The site on this EthD domain-containing protein poses a mixed chemical problem: leucines, valines and a methionine lie among polar glutamines and a threonine, spread over helices, strands and loops. A binder has to suit both kinds of chemistry, and here that binder is a nanobody. Every structure and outcome below comes from computer prediction, and none from laboratory measurement.

Target sequence: MAKLVALYNVPADRNAFDAYYFEKHIPLAKSIPGLRRYEVSVGSVASAKGESPYALAAILSFDSLDALQQAMTTPEAAATTADLQNFAQAGVELLVFDTKEV

Starting nanobody: QVQLQESGGGLVQPGGSLRLSCAASGFDFLRYDMSWVRQAPGEGREWVSTILFFSLGIYYADSVEGRFTIARDNVKNTLYLLMDSLKSDDTAVYYCARTRFNIGRNRYDYWGQGTQVTVSS

Here is the predicted structure of the unmutated complex.
């Protein structure tokens, strides 16, 4: 499976971030064709080396890198990534990779 | 080694159009964010547009939104900027840049040599 991971920086107003993310962003992101799983972190995102710069981690799963790339050509995916400007002003890091079970 | 080479600049009248291209080589183009950044004479560099890796998303500066279209061809490893409704204050050298995107704060690690766009009445 391939993963799209979003690491959201700690926002200026965490309550506003959470309200928008859960009420507006997640329903929009769930509309992406080919999305198999959508997981978000619960509670603090811990770091081994001190305070984490991240408030929330999201993990979106697709069947393959090709499936992820195909999903990103859709209007639903375009709308989801455009929506980041509405709540992720503190920044977000996006990661894409394939996986295998070991 | 990373190479970025812009082309397609030129002289155009106000209201005209141009298409810029940036040929990329020496890296896995699909896996990097790419941007256009411009520099007018005597000015600092101004971000124009970014297209994310895997074509995940597109962002524009307010000054160009609705007039410019960024695109990438991940098979040909080429970045494009279609510029419509050009104005005199679009006159600048346009640079293609490999980007580490972060909303509100981009970082650029490789640059092309630039292509001149001149909009004159």
């Amino acid at each position: 499976m391939a993963k799209l991971v979003a690491l959201y920086n700690v926002p200026a107003d965490r309550n506003a971030f959470d309200a928008y993310y859960f009420e507006k962003h997640i329903p929009l992101a769930k509309s992406i064709p080919g999305l198999r799983r959508y997981e978000v972190s619960v509670g603090s995102v811990a770091s081994a080396k001190g305070e984490s710069p991240y408030a929330l981690a999201a993990i979106l799963s697709f069947d393959s890198l090709d499936a992820l790339q195909q999903a990103m050509t859709t209007p639903e995916a375009a709308a989801t990534t455009a929506d980041l400007q509405n709540f992720a002003q503190a920044g977000v890091e996006l990661l894409v990779f394939d996986t295998k079970e070991v | 080694q990373v190479q970025l080479q812009e082309s397609g600049g030129g002289l155009v009248q106000p209201g005209g159009s141009l298409r810029l291209s940036c040929a990329a080589s020496g890296f896995d183009f699909l896996r990097y964010d790419m941007s256009w950044v411009r520099q007018a004479p005597g000015e600092g560099r101004e971000w124009v547009s970014t297209i994310l890796f895997f074509s995940l998303g597109i962002y524009y500066a307010d000054s160009v939104e609705g007039r410019f279209t960024i695109a990438r061809d991940n098979v040909k490893n080429t970045l494009y900027l279609l510029m419509d409704s050009l104005k005199s204050d679009d006159t600048a050298v346009y640079y293609c840049a490999r980007t580490r995107f972060n909303i509100g704060r981009n970082r650029y690690d490789y640059w092309g040599q630039g292509t001149q766009v001149t909009v004159s009445s």

Residues are numbered sequentially along each chain, without an antibody numbering scheme. Every edit is to the nanobody, and each mutant is compared with the parent, meaning the best design so far.

Q: In CDR2, F54 rests against the target's L65, Q69 and V96. What does F54L do?

A: The mutant ranks lower and is dropped. It has no reliably modelled position on the target, so its contacts are unknown. Leucine is still hydrophobic, which suggests that the ring's size or flatness matters.

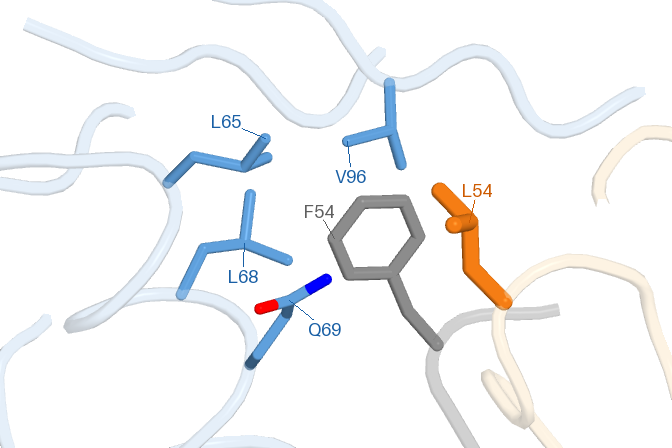
F54L is shown with the old side chain in gray, the new one in orange, and target residues L65, L68, Q69 and V96 in blue. Throughout, dashed lines are the polar contacts of just the one model drawn; the description keeps to bonds found in a majority of the models.

Q: F54Y adds a hydroxyl to the same ring, beside target L65, Q69 and V96. How does it compare?

A: Predicted binding is about the same, and the parent keeps F54. Tyrosine touches target Q69 and V96, though not L65. The shared aromatic ring probably does most of the work.

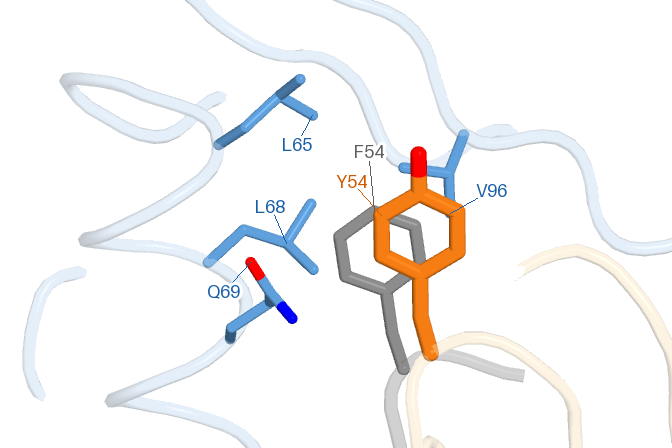
F54Y is shown with target L65, L68, Q69 and V96.

Q: Next door, F53 lies against the target strand at L94, L95 and V96. What follows from F53W?

A: The modelled interaction gets weaker, so F53 stays. No dependable bound arrangement emerges. Tryptophan's larger ring system may fit poorly against this strand.

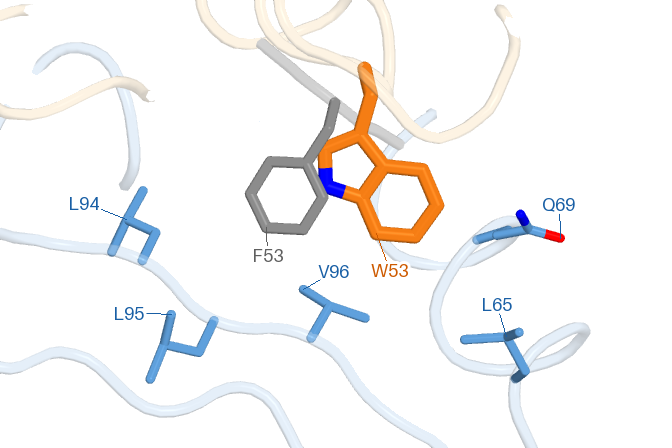
F53W appears with target L65, Q69, L94, L95 and V96.

Q: L56 in CDR2 contacts target L4, M72 and V96, and its backbone hydrogen-bonds to target T81. How does L56I fare?

A: It ranks higher and becomes the parent. I56 keeps target M72 and V96 and gains L94, while the L4 contact and the hydrogen bond disappear. Isoleucine is the same size as leucine but branches nearer the backbone, a shape that may suit this hydrophobic patch better.

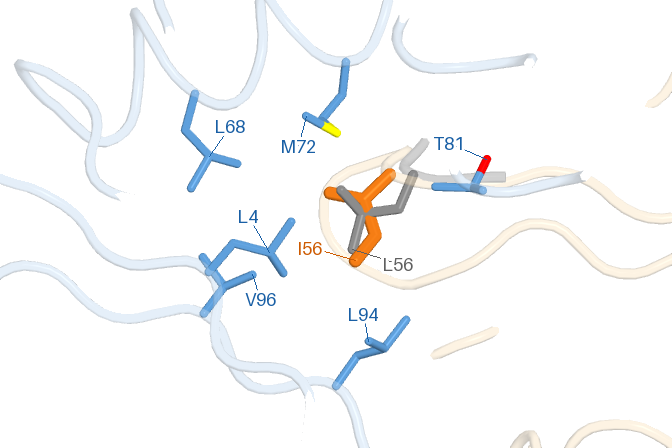
L56I is drawn among target L4, L68, M72, T81, L94 and V96.

Q: In this parent, I103 of CDR3 leans on target Q85 and A88. What is the effect of I103Y?

A: Predicted binding is far weaker, and I103 is retained. The mutant cannot be placed with confidence. A long ring with a polar tip may be too bulky where the target's helix gives way to a loop.

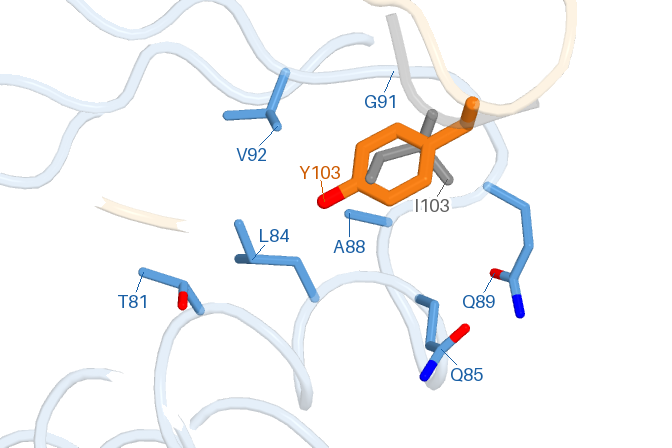
I103Y is shown with nearby target residues, including L84, Q85, A88 and V92.

Q: G57 in CDR2 only grazes target T81. What happens with G57H?

A: This mutant ranks lower and is set aside, with its placement uncertain. Histidine may crowd the target helix, or the loop may need the backbone freedom of glycine.

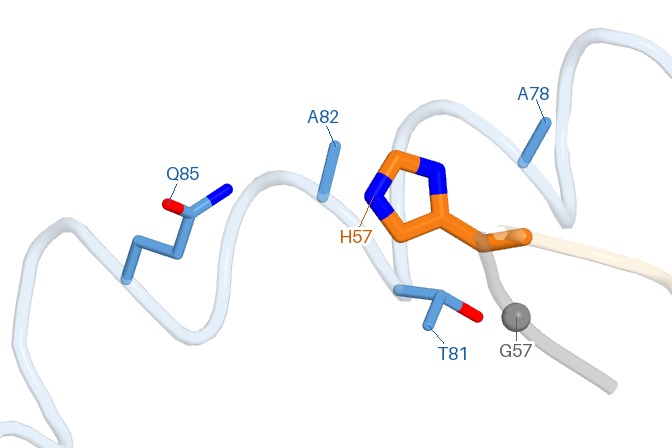
G57H appears beside target A78, T81, A82 and Q85.

Q: L30 in CDR1 makes slight contact with target Q69. Where does L30F rank?

A: Lower than the parent, which keeps L30. The modelled complex is too uncertain for contacts to explain the loss.

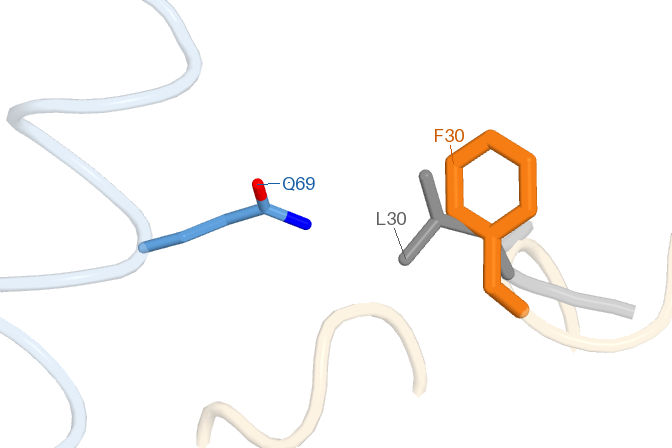
L30F is drawn with target Q69.

Q: Y59 in CDR2 sits against target T81 and Q85 and hydrogen-bonds to the T81 backbone. What does Y59D do?

A: The modelled interaction gets much weaker, so Y59 remains. No trustworthy complex results. Aspartate is short and charged and cannot replace the hydroxyl as a hydrogen-bond donor, so both the packing and the bond are probably lost.

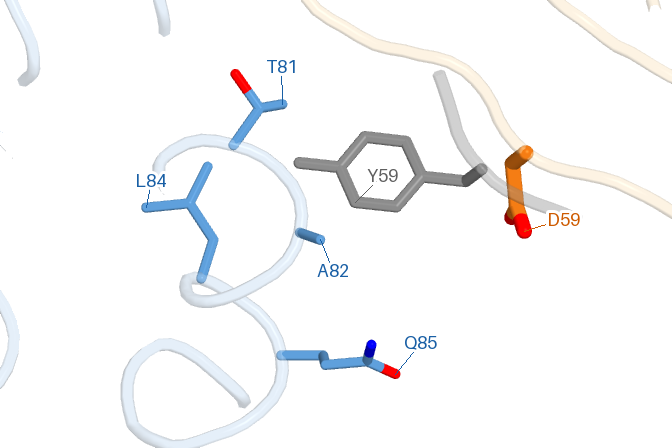
Y59D is shown with target T81, A82, L84 and Q85.

Q: The nanobody's I56 nestles among target M72, L94 and V96. How does I56D compare?

A: It ranks far lower, and isoleucine stays. Its bound position is unresolved, but a likely cause is the cost of stripping water from a carboxylate to set it among nonpolar side chains.

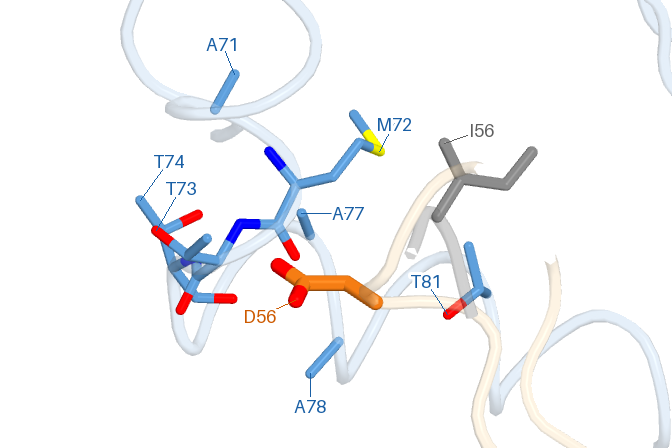
The I56D mutant is laid onto the parent's pose, with target residues including M72, A77, A78 and T81.

Q: S55 in CDR2 brushes target M72. What comes of S55L?

A: Predicted binding is weaker, and the edit is discarded. Leucine also only brushes target M72, so the contacts do not explain the result. A larger, greasy side chain may be a burden where it finds little to cover.

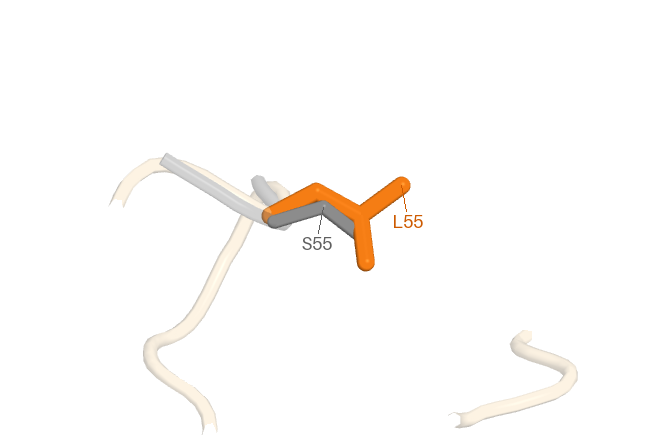
S55L is shown with no target residue close enough to draw.

Q: Back at the nanobody's F53, which covers target L94, L95 and V96, what is the effect of F53V?

A: The mutant ranks much lower, leaving F53 in place. It has no convincing bound model. Valine is probably too short to span the strand, and since tryptophan also loses, the position seems to favor phenylalanine's particular size and shape.

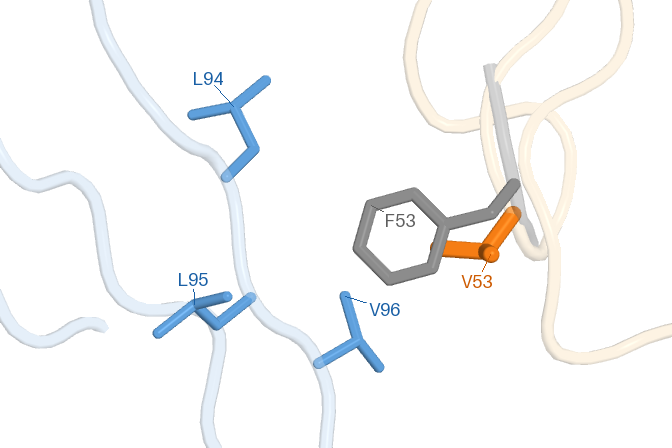
F53V appears with target L94, L95 and V96.

Q: F101 in CDR3 just reaches target V92. How does F101W fare?

A: The modelled interaction gets stronger, and L56I/F101W is now the parent. W101 packs against target V92 and L94, and the nanobody's I103 also gains contact with V92. The larger ring plausibly closes a gap over the hydrophobic strand.

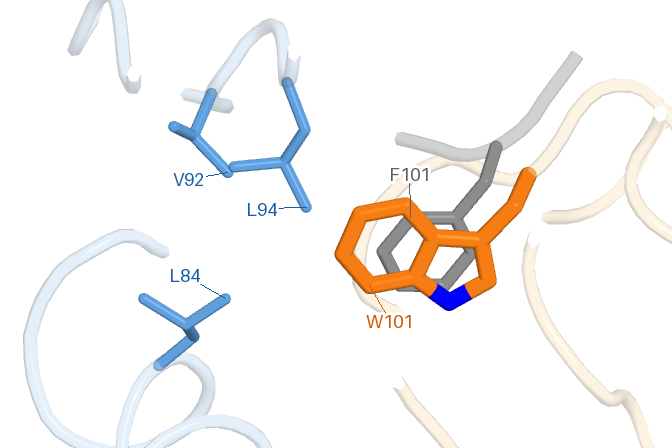
F101W is drawn with target L84, V92 and L94.

Q: D33 in CDR1 has no consistent contact with the target. What does D33S do?

A: Predicted binding is stronger, making D33S/L56I/F101W the parent. Serine has no lasting target contact either, so the contacts offer no explanation. Removing a charge might help the neighboring loops settle.

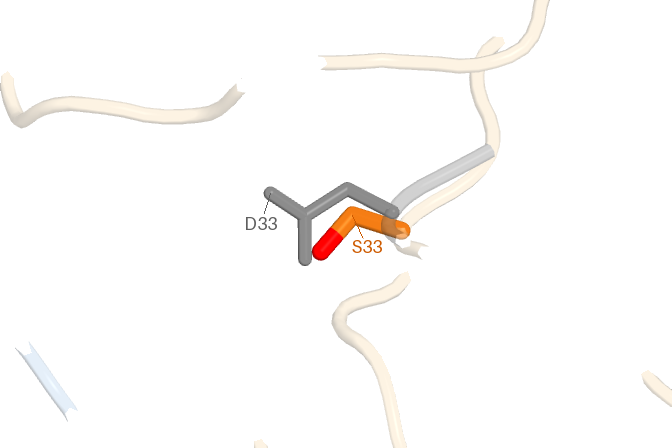
D33S is shown without target residues, as none is near enough to draw.

Q: R105 in CDR3 likewise lacks a regular partner on the target. Where does R105S rank?

A: About level with the parent, so R105 is kept. Serine finds no regular partner either, and this positive charge seems to matter little.

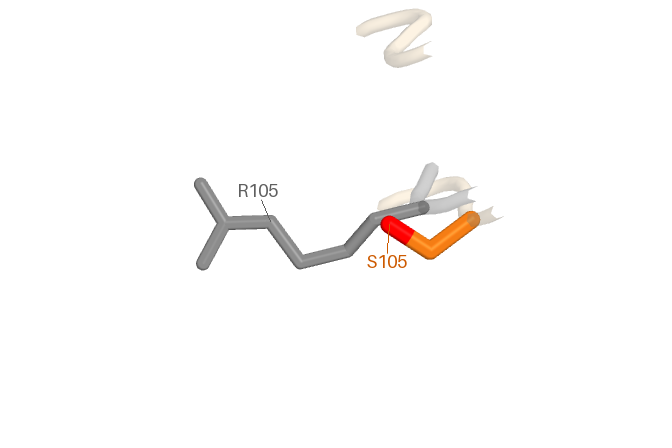
R105S appears with no target residue in drawing range.

Q: S55G removes the small nanobody side chain at the position that skims target M72. What follows?

A: The modelled interaction is essentially unchanged, and S55 stays. Glycine makes the same marginal contact. Taken with S55L, this suggests that smallness matters more here than the hydroxyl.

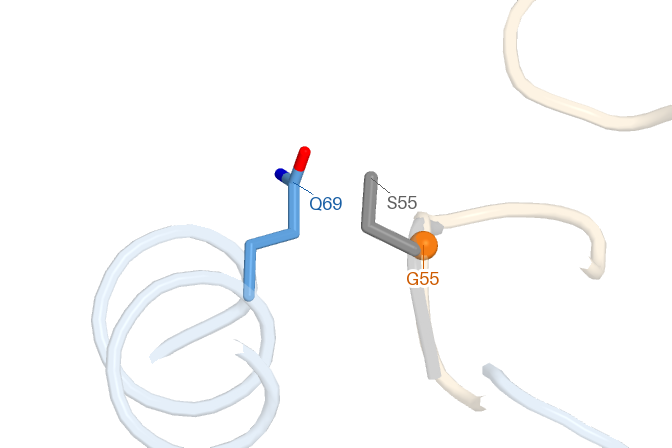
S55G is drawn with target Q69.

Q: In the current parent, F54 rests on target V96. How does F54T compare?

A: Predicted binding is far weaker, so F54 is retained. The mutant's placement is unreliable. With tyrosine tolerated, leucine lower and small, polar threonine much lower, this position appears to need a broad aromatic face.

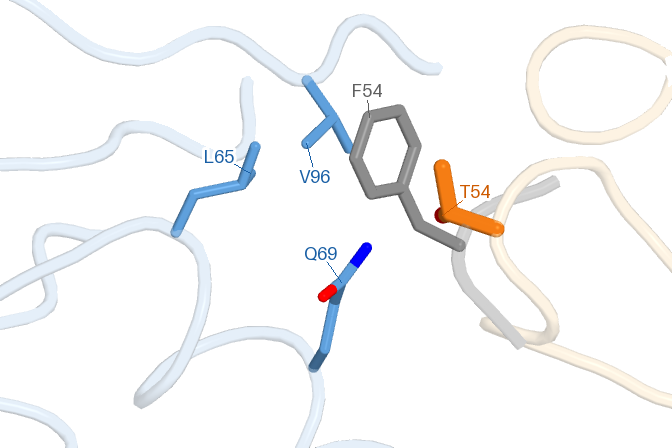
F54T is shown with target L65, Q69 and V96.

The best design overall is D33S/L56I/F101W. It ranks far higher than the start, although its interface is predicted with only moderate confidence.

Final sequence: QVQLQESGGGLVQPGGSLRLSCAASGFDFLRYSMSWVRQAPGEGREWVSTILFFSIGIYYADSVEGRFTIARDNVKNTLYLLMDSLKSDDTAVYYCARTRWNIGRNRYDYWGQGTQVTVSS

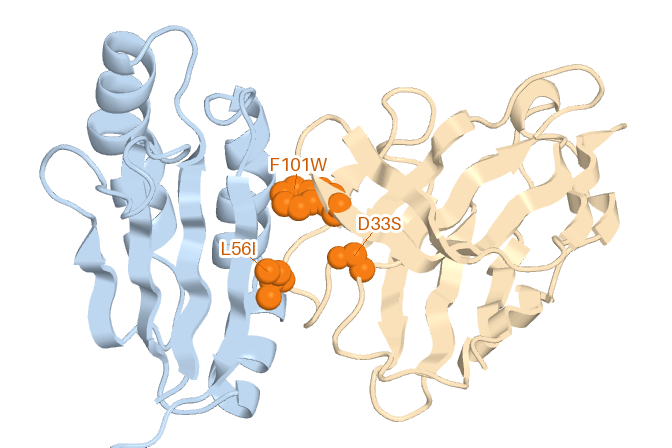
The whole final complex shows the target in pale blue and the nanobody in pale orange, with side chains that differ from the start as orange spheres.

The predictions favor a binder that covers the target's hydrophobic strand with closely fitted nonpolar side chains. In CDR2, that means phenylalanine at 53 against target L94, L95 and V96, phenylalanine or tyrosine at 54 against target V96, and isoleucine at 56 against target M72 and L94. In CDR3, tryptophan at 101 extends the cover over target V92 and L94. Along the helix, the favored binder residues are Y59, which packs against target T81 and hydrogen-bonds to its backbone, and I103, which meets target L84 and Q85.

Away from these main contacts, the predictions prefer serine to aspartate at binder position 33, serine or glycine at 55, and glycine at 57. They weigh most heavily against aspartate at 56 or 59, small branched replacements for the rings at 53 and 54, and tyrosine at 103. Added bulk is favored at 101, where it gains packing, but the larger side chains tried at 30, 53, 55 and 57 all weaken predicted binding.